The target is a PqqD family protein from Archaea, possibly a single domain of it.

Target sequence: MCDLMNLIELENHPLARAVPLKMPVEFYVDGEIGPHPSLPEVTGKIVTIVIEKKFNKFERVLAKIFRAPPHLKRVLDHKNSLLWELIDGDRDFLSICRYMDQTYNEDVAPVGQRVAMGLKTFERLRLIRIYYREEE

Starting nanobody (VHH), numbered sequentially along the chain: QVQLQESGGGLVQAGGSLRLSCAASGSISSDDSMGWYRQAPGKQREFVAISFDGYIWYAGSVKGRFTISRDNAKNTVYLQMNSLEPEDTAVYYCNVLTESDSYWGQGTQVTVSA

Modelled complex:
């Protein structure tokens, strides 16, 4: 197992003090239940995030003509669905890494980088904000 | 399937420099993470530097001294190590993290003498 090695390395990671918080985006869960920890807010299901399209004037005209929906759906895989469900505005980066490692073990190794990639992708898409706790 | 080959390690005096290279065979995209970890004798493997989609992270102990760079045309990541200290002595491992898998090189020894 790589959990202790990965977690110790994460003390020096730029996200070591990070606490992710979901933005007010629409999402829902359904589908097959995958591996997940026993936490009341975590279902282990597939997360689908609903993202509003930003049409320019030309695209807006075309969307009305073709009745195109104003939203895109981003269906997450099981690992990113679990990552999404672990984001509660209170759980920090290291705690998220521990749950991911305990659940998926070798499938998320090195867990720190896997989680960091997921969080940075969510941040780039404006699905989360990342706050940093004060150092003690 | 990705195979990694590190090179560029060796013996250097404190204050010196080395450049490590890691060439990947197989399909690597710019969205894949490429980076370096190291393991000193009797210690756990630790994070050194990572390059992912234009983002770069360094361990605090190497920031300002080490520089990671990548040549996507050659599927190669580099670690330029300057101002080397004896505490940098370790086996340096290349890592590639794809959407589904993690790949490690065999490691290259870096030894920094006082």
């Amino acid at each position: 197992m790589c959990d202790l090695m990965n977690l110790i390395e994460l003390e020096n990671h730029p996200l070591a003090r990070a606490v992710p918080l979901k933005m007010p985006v629409e999402f829902y869960v359904d589908g097959e239940i995958g591996p997940h920890p026993s936490l009341p807010e975590v279902t282990g299901k597939i997360v689908t995030i609903v993202i509003e399209k930003k049409f320019n004037k030309f695209e807006r005209v075309l969307a009305k003509i073709f009745r195109a929906p104003p939203h895109l759906k981003r269906v997450l895989d099981h690992k990113n669905s679990l990552l999404w469900e672990l984001i509660d505005g209170d759980r920090d980066f290291l705690s998220i890494c521990r749950y991911m490692d305990q659940t998926y073990n070798e499938d998320v190794a090195p867990v720190g980088q896997r989680v960091a990639m997921g969080l940075k992708t969510f941040e780039r898409l404006r699905l989360i904000r990342i706050y940093y706790r004060e150092e003690e | 399937q990705v195979q990694l080959q590190e090179s560029g390690g060796g013996l250097v005096q404190a204050g010196g420099s080395l450049r490590l290279s890691c060439a990947a065979s197989g399909s690597i995209s710019s969205d894949d993470s490429m980076g370096w970890y190291r393991q000193a004798p009797g210690k756990q493997r630790e994070f050194v530097a990572i390059s992912f989609d234009g983002y770069i992270w360094y361990a605090g102990s190497v920031k300002g001294r080490f520089t990671i760079s990548r040549d996507n045309a050659k599927n190669t990541v580099y670690l330029q190590m300057n101002s080397l200290e004896p505490e940098d002595t370790a086996v340096y491992y290349c890592n590639v993290l794809t959407e589904s898998d993690s790949y490690w090189g065999q490691g290259t020894q870096v030894t920094v003498s006082a």

All structures and binding outcomes here are computer predictions, not measurements.

## Design 1: T98I/S102Q

With T98I/S102Q in CDR3, the design scores far below the starting nanobody. In the starting complex, the backbone of binder Thr98 hydrogen-bonds to target Arg114, and binder Ser102 to the backbone of target Ala109. The variant has no reliable pose. Glutamine may be too long to keep serine's bond, but either substitution could be responsible, and the starting nanobody remains the running best.

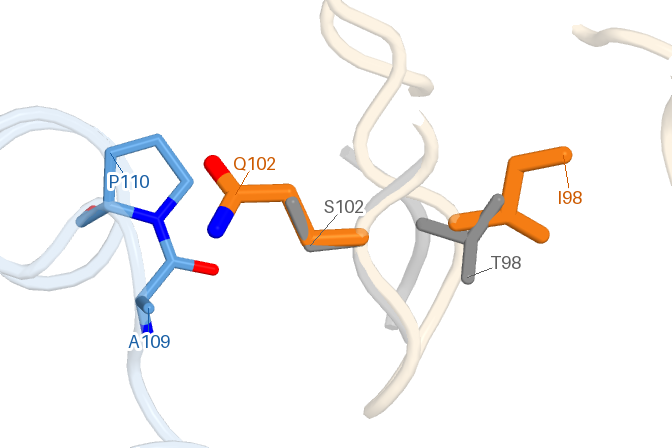
T98I/S102Q laid onto the earlier pose near target Ala109 and Pro110, with old side chains gray, new ones orange and target residues blue. In every panel, a dashed line is a polar contact in that particular model; the text goes by what most predictions agree on, which may be fewer bonds.

## Design 2: S100I/D101A

S100I/D101A, also in CDR3, makes the nanobody less likely to bind, by the model. Binder Ser100 and Asp101 only graze target Arg114, and the variant's placement is uncertain. Such faint contacts explain little, though removing a negative charge near an arginine could be unfavorable.

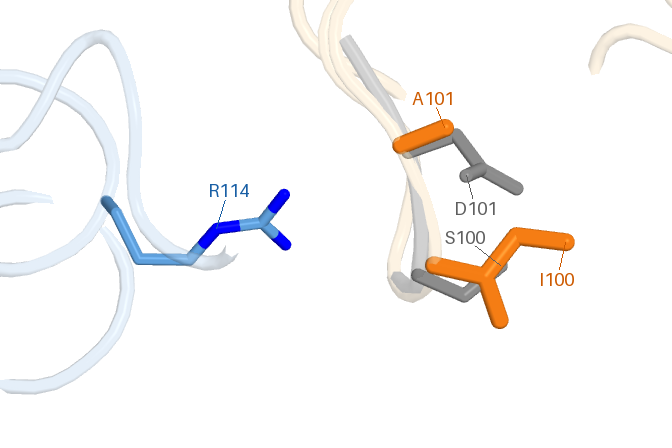
S100I/D101A overlaid on the earlier pose beside target Arg114.

## Design 3: L97R/S102Y

The modelled interface deteriorates sharply with L97R/S102Y. In the running best, CDR3 Leu97 rests against Gln113, Arg114 and Met117 on a target helix, while Ser102 bonds to the target backbone at Ala109. The model cannot place the variant with confidence. Arginine would bring a positive charge close to target Arg114, and tyrosine is much bulkier than serine, so both are plausible causes.

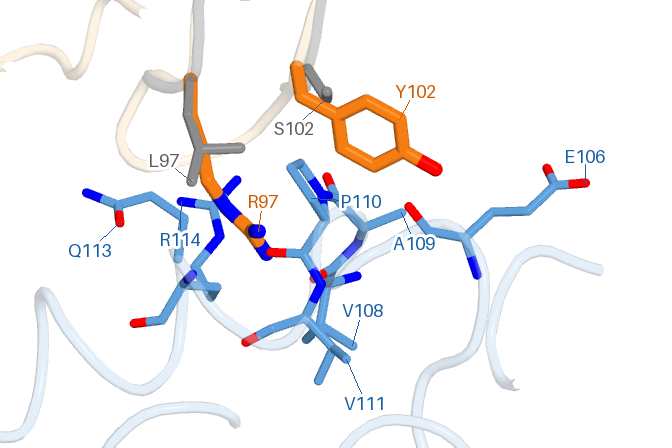
L97R/S102Y on the earlier pose, with target Ala109, Pro110, Gln113 and Arg114.

## Design 4: S33N/I50M

S33N/I50M scores far below the running best. Both original binder residues meet target Gln113: Ser33 in CDR1 hydrogen-bonds to it and also touches target Met117, while Ile50 in CDR2 lies against it. No dependable pose emerges for the variant. Longer side chains may fit poorly around this glutamine.

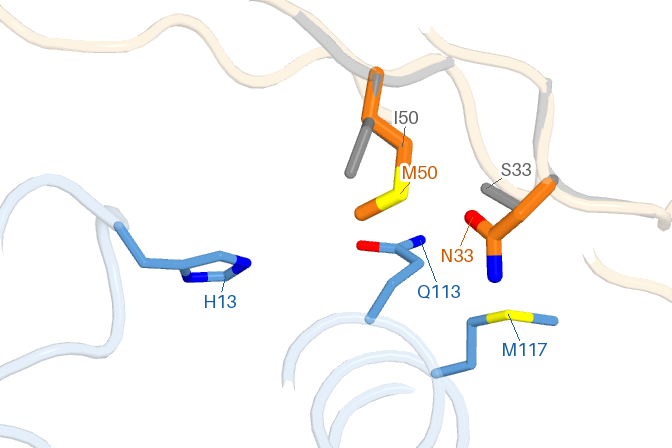
S33N/I50M superimposed on the earlier pose near target His13, Gln113 and Met117.

## Design 5: I50N/L97Y

By the model, I50N/L97Y is less likely to bind than the running best. Binder Ile50 and Leu97 both offer aliphatic surface to target Gln113, with Leu97 also reaching Arg114 and Met117. The new contacts are uncertain, but a polar amide and a broad aromatic ring may match this helix less well than branched hydrocarbons do.

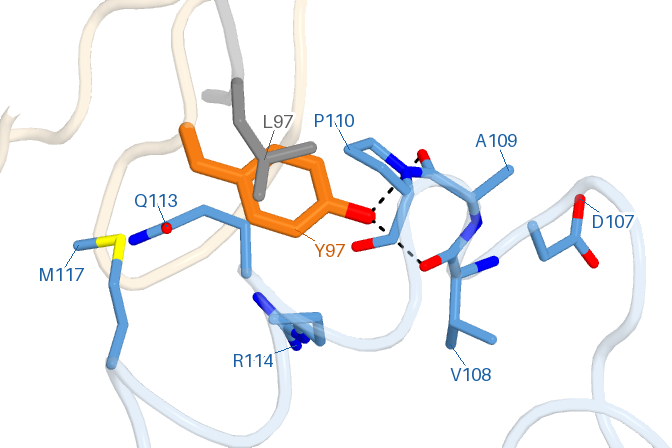
L97Y among target Pro110, Gln113, Arg114 and Met117.

## Design 6: Y55L/I56E

With Y55L/I56E in CDR2, the modelled interface improves. Neither binder Tyr55 nor Ile56 holds a steady contact beforehand. Leu55 now sits against Pro14 in a target loop, a natural nonpolar partner, and Glu56 just brushes the same proline.

Elsewhere, binder Asp31 gains packing and a salt bridge with target Arg124, and binder Phe52 picks up target Gln113, while framework Tyr37 loses target Pro110. This suggests a small shift in how the nanobody sits, and the gain cannot be assigned to one substitution. Both are carried forward in the new running best.

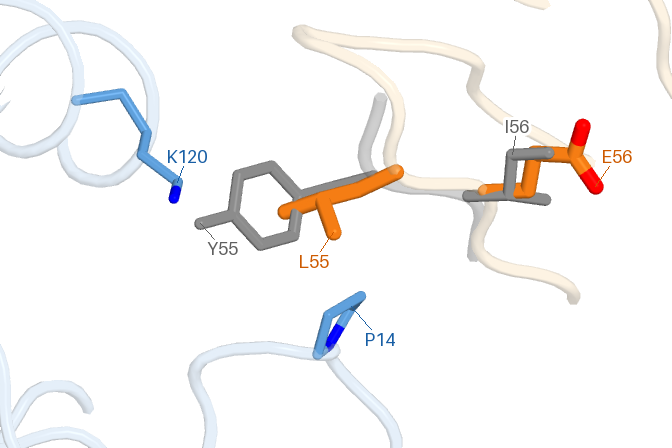
Y55L/I56E near target Pro14 and Lys120, with the old binder laid onto the new pose.

## Design 7: F52I/W57S

F52I/W57S, in CDR2, leaves the nanobody much less likely to bind, by the model. In the running best, binder Phe52 covers target Gln113, Ala116, Met117 and Lys120. Binder Trp57 lies against target Met5, His13 and Pro14 and hydrogen-bonds to the backbone of Glu9. The variant's pose is unresolved, probably because the smaller side chains cannot replace these broad aromatic surfaces.

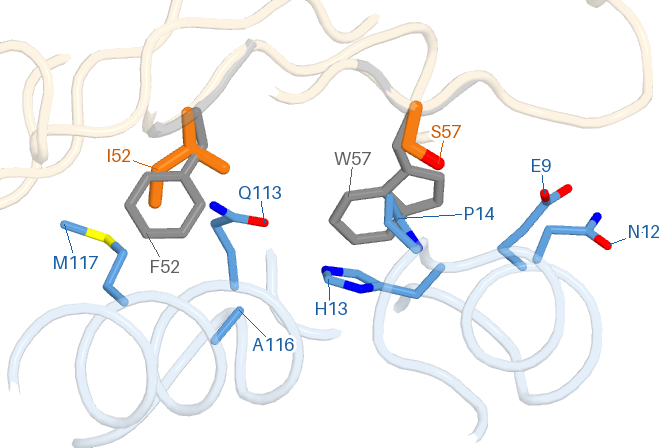
F52I/W57S on the earlier pose, with target Glu9, His13, Pro14, Gln113 and Met117.

## Design 8: F52E/W57F

F52E/W57F also scores far below the running best, and its placement is unreliable. Glutamate at binder position 52 would put a charge against the nonpolar target Ala116 and Met117. Phenylalanine keeps a ring at position 57 but lacks the indole NH, tryptophan's likely donor to the backbone of target Glu9. Either change could account for the drop.

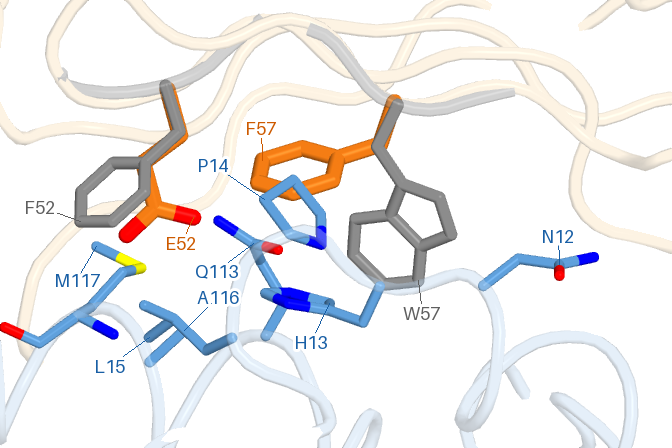
F52E/W57F overlaid on the earlier pose near target His13, Pro14, Ala116 and Met117.

## Design 9: S33F/W57E

S33F/W57E causes a large deterioration in the modelled interface, leaving no trustworthy pose. Phenylalanine cannot reproduce the hydrogen bond from binder Ser33 to target Gln113 and needs much more room. Glutamate in place of binder Trp57 would remove the ring against target His13 and Pro14 and bring a like charge toward Glu9.

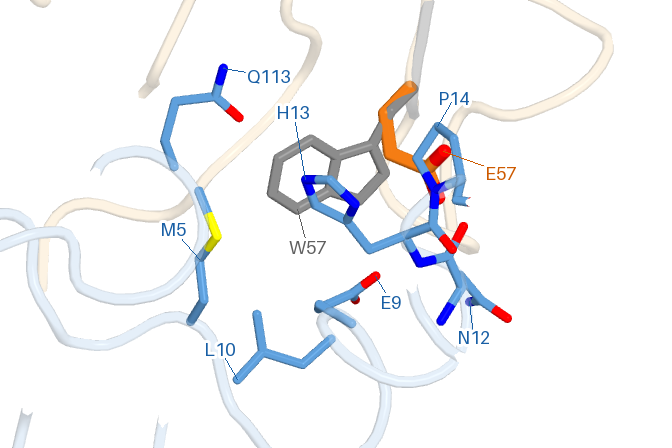
W57E on the earlier pose, among target Glu9, Asn12, His13 and Pro14.

## Design 10: F52I/L55A

The model rates F52I/L55A as much less likely to bind. Binder Phe52 spans the target helix from Gln113 to Lys120, and Leu55 touches target Pro14. The variant cannot be placed reliably. Both replacements are nonpolar but smaller, which suggests that this region needs enough volume as well as hydrophobicity.

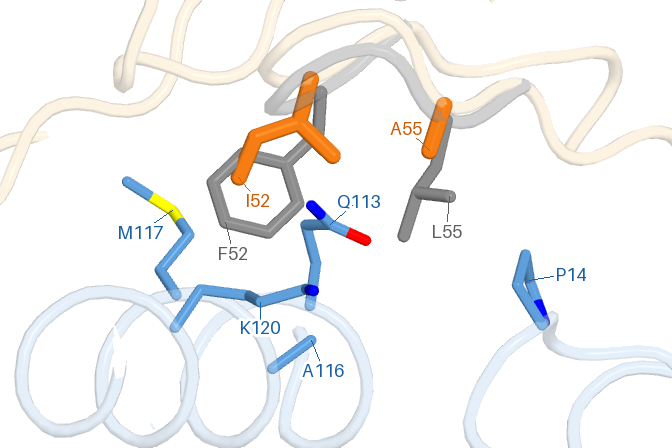
F52I/L55A laid onto the earlier pose near target Pro14, Ala116, Met117 and Lys120.

## Design 11: S30D/D31L

S30D/D31L in CDR1 scores far above the running best. Beforehand, binder Ser30 has no stable contact, and Asp31 both packs and forms a salt bridge with target Arg124. Now Asp30 makes that salt bridge, while Leu31 lies against target Lys120 and Arg124.

Lysine and arginine have long hydrocarbon stems beneath their charged tips. The pair probably works by covering those stems with leucine while keeping an acid within reach of the charge. Both substitutions join the running best.

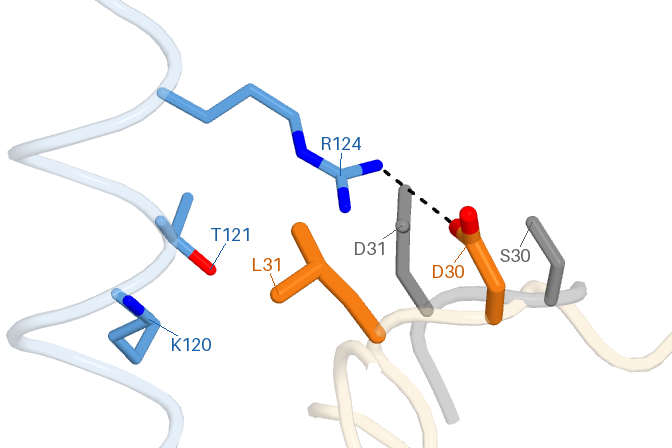
S30D/D31L beside target Lys120, Thr121 and Arg124.

## Design 12: Y58H/S100N

Y58H/S100N makes the nanobody more likely to bind, by the model. In CDR2, His58 only skims target Glu9 and Asn12, as Tyr58 does before it. In CDR3, Asn100 keeps the same marginal contact with target Arg114 as Ser100. The contacts do not explain the gain. This design becomes the running best, with both substitutions retained.

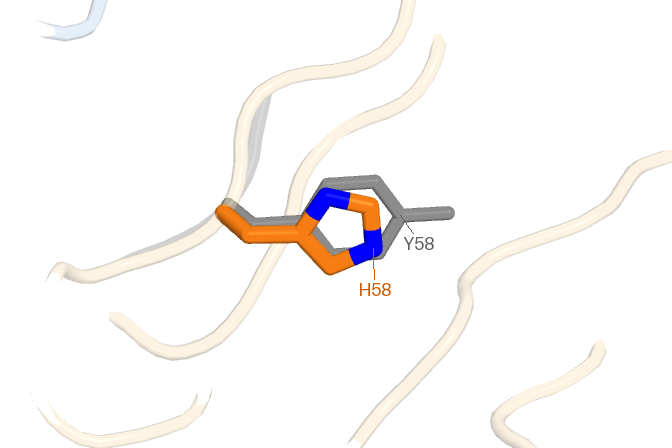
Y58H, with no target residue close enough to be drawn.

## Design 13: L55W/S102Y

With L55W/S102Y, the modelled interface deteriorates markedly. In the running best, binder Leu55 fits against target Pro14 and Lys120, while Ser102 now only grazes target Arg114. The variant's pose is doubtful. Tryptophan may be too large for leucine's site, but S102Y also appears in the heavy loss of design 3 and could contribute here.

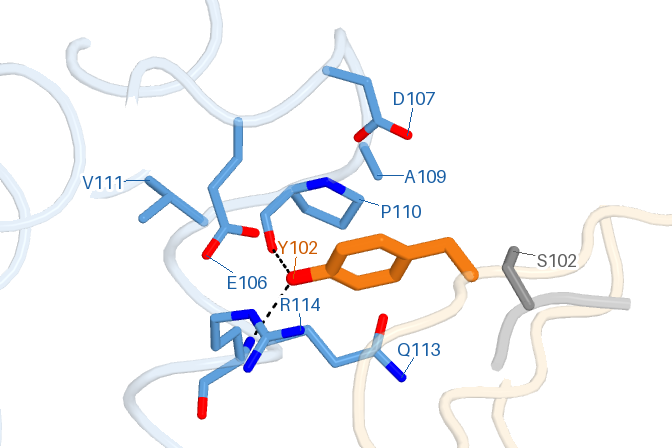
S102Y near target Ala109, Pro110, Gln113 and Arg114.

## Design 14: L31G/W57M

L31G/W57M falls far below the running best. There, binder Leu31 covers target Lys120, Thr121 and Arg124, and Trp57 lies along target Glu9, Leu10, Asn12, His13 and Pro14, still bonded to the Glu9 backbone. The model finds no convincing placement for the variant. Glycine has no side chain to pack, and methionine offers neither a flat ring nor a side-chain hydrogen-bond donor, so both sites probably suffer.

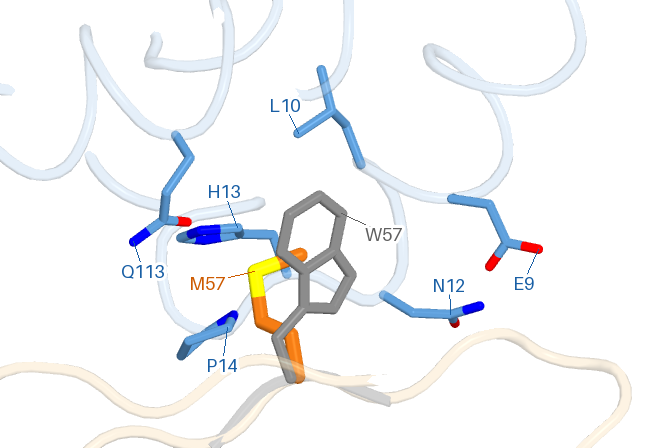
W57M superimposed on the earlier pose near target Glu9, Leu10, His13 and Pro14.

## Design 15: F52W/D53N

F52W/D53N, in CDR2, is much less likely to bind, by the model. Binder Trp52 keeps the contacts of Phe52 with target His13, Gln113 and Ala116 and adds Met117 and Lys120. Binder Asp53 packs against target Lys120 and forms salt bridges with it and Arg124, despite the like charge of nearby Glu123. Neutral Asn53 hardly reaches Lys120.

Binder Leu31 also loses target Lys120, and binder Trp57 stops packing against target Glu9. The lost salt bridges are a likely cost, though the larger ring may also displace its neighbors. More contact at one position need not mean a better interface.

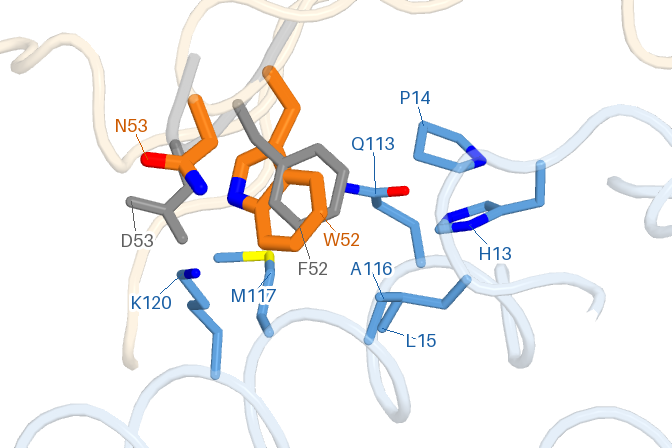
F52W/D53N with target His13, Gln113, Ala116, Met117 and Lys120.

## Design 16: L55Y/E56I

L55Y/E56I restores the starting residues at these positions and scores far below the running best. Binder Tyr55 touches target Pro14 and Lys120, as Leu55 does, and position 56 still only brushes Pro14. The visible loss is between binder Leu31 and target Lys120. Tyrosine may disturb the packing around that lysine, but the contacts explain little of so large a drop. The result agrees with design 6 in favoring Leu55 and Glu56 together.

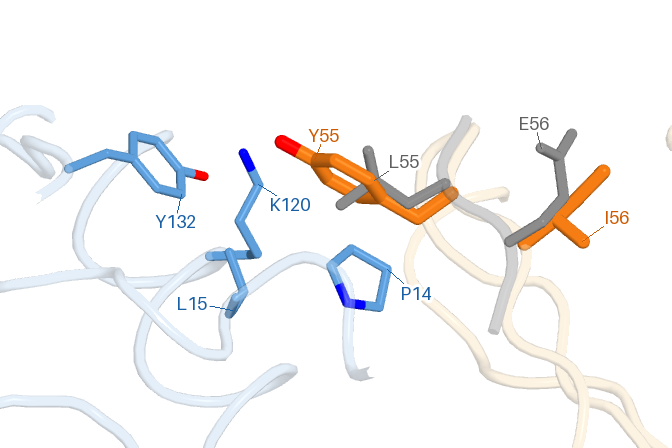
L55Y/E56I near target Pro14, Leu15, Lys120 and Tyr132.

## Design 17: L31E/I50T

The modelled interface deteriorates greatly with L31E/I50T. Binder Glu31 keeps only target Arg124 from the contacts of Leu31, giving up Lys120 and Thr121. Binder Thr50 still meets target Gln113, as Ile50 does. Framework Phe47 loses target Glu9, and binder Asp53 loses its salt bridge to target Lys120, along with its unfavorable closeness to Glu123. Even beside basic residues, position 31 seems better served by nonpolar surface than by an acid, although I50T may share the cost.

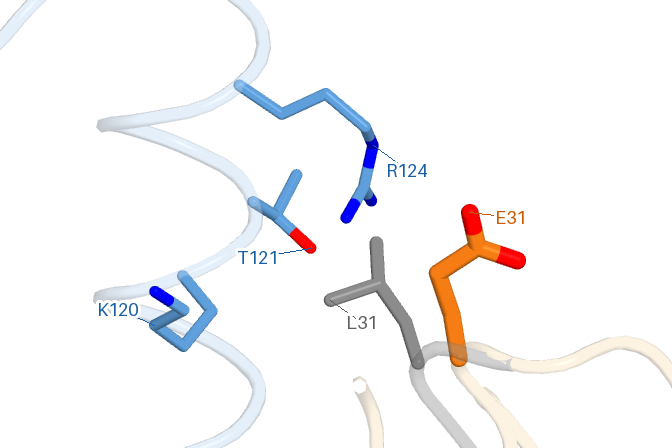
L31E beside target Lys120, Thr121 and Arg124.

## Design 18: L31D/W57F

L31D/W57F leaves the nanobody far less likely to bind, by the model, and without a credible pose. Aspartate would give up much of binder Leu31's cover over target Lys120, Thr121 and Arg124, and Asp30 already supplies an acid next door. Phenylalanine would shrink the surface that binder Trp57 presents from target Glu9 to Pro14 and could not make its side-chain hydrogen bond. Their separate effects are unknown.

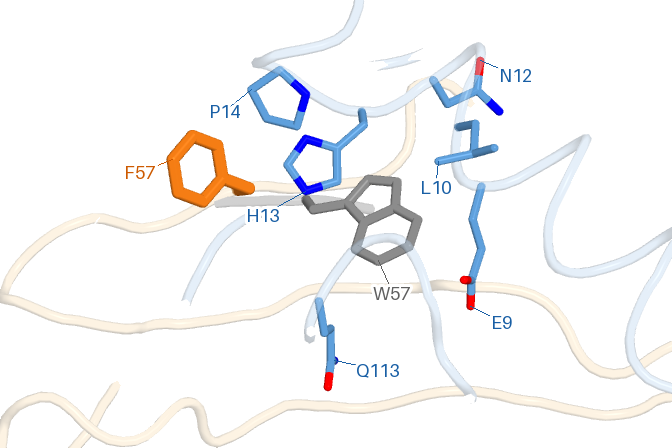
W57F among target Glu9, Leu10, Asn12, His13 and Pro14.

## The overall best

Design 12 is the best of the run. It carries S30D/D31L/Y55L/I56E/Y58H/S100N, scores far above the starting nanobody and has a confidently predicted interface.

Final sequence: QVQLQESGGGLVQAGGSLRLSCAASGSISDLDSMGWYRQAPGKQREFVAISFDGLEWHAGSVKGRFTISRDNAKNTVYLQMNSLEPEDTAVYYCNVLTENDSYWGQGTQVTVSA

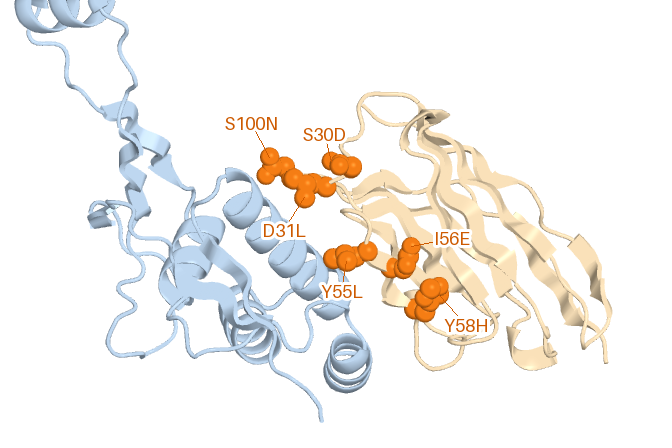
The final complex, with the target pale blue, the binder pale orange and side chains that differ from the start as orange spheres.

## What the target wants

The predictions favor a binder that covers both the target helix from Gln113 to Arg124 and the stretch from Glu9 to Pro14. Every design changes two residues, so preferences at single positions are inferences.

At the basic end of the helix, the model favors leucine at binder position 31 against target Lys120, Thr121 and Arg124, with Asp53 pairing with the charges. Asp30 accompanies the largest gain, though its salt bridge is not among the final contacts. Around target Gln113, it favors a small hydrogen-bonding Ser33, aliphatic Ile50 and Leu97, and an aromatic Phe52. The backbone of binder Thr98, Glu99 and Asp101 bonds to target Arg114, so the shape of CDR3 probably matters.

On the other stretch, binder Trp57 supplies a broad ring and a bond to the backbone of target Glu9, a residue that framework Phe47 and Gly60 also contact. Binder Leu55, favored together with Glu56, spans target Pro14 and Lys120.

The predictions argue against replacing binder Trp57 or Phe52, neutralizing Asp53, putting glycine or an acid at position 31, using alanine or a large ring at 55, and enlarging the small serines at 33 and 102.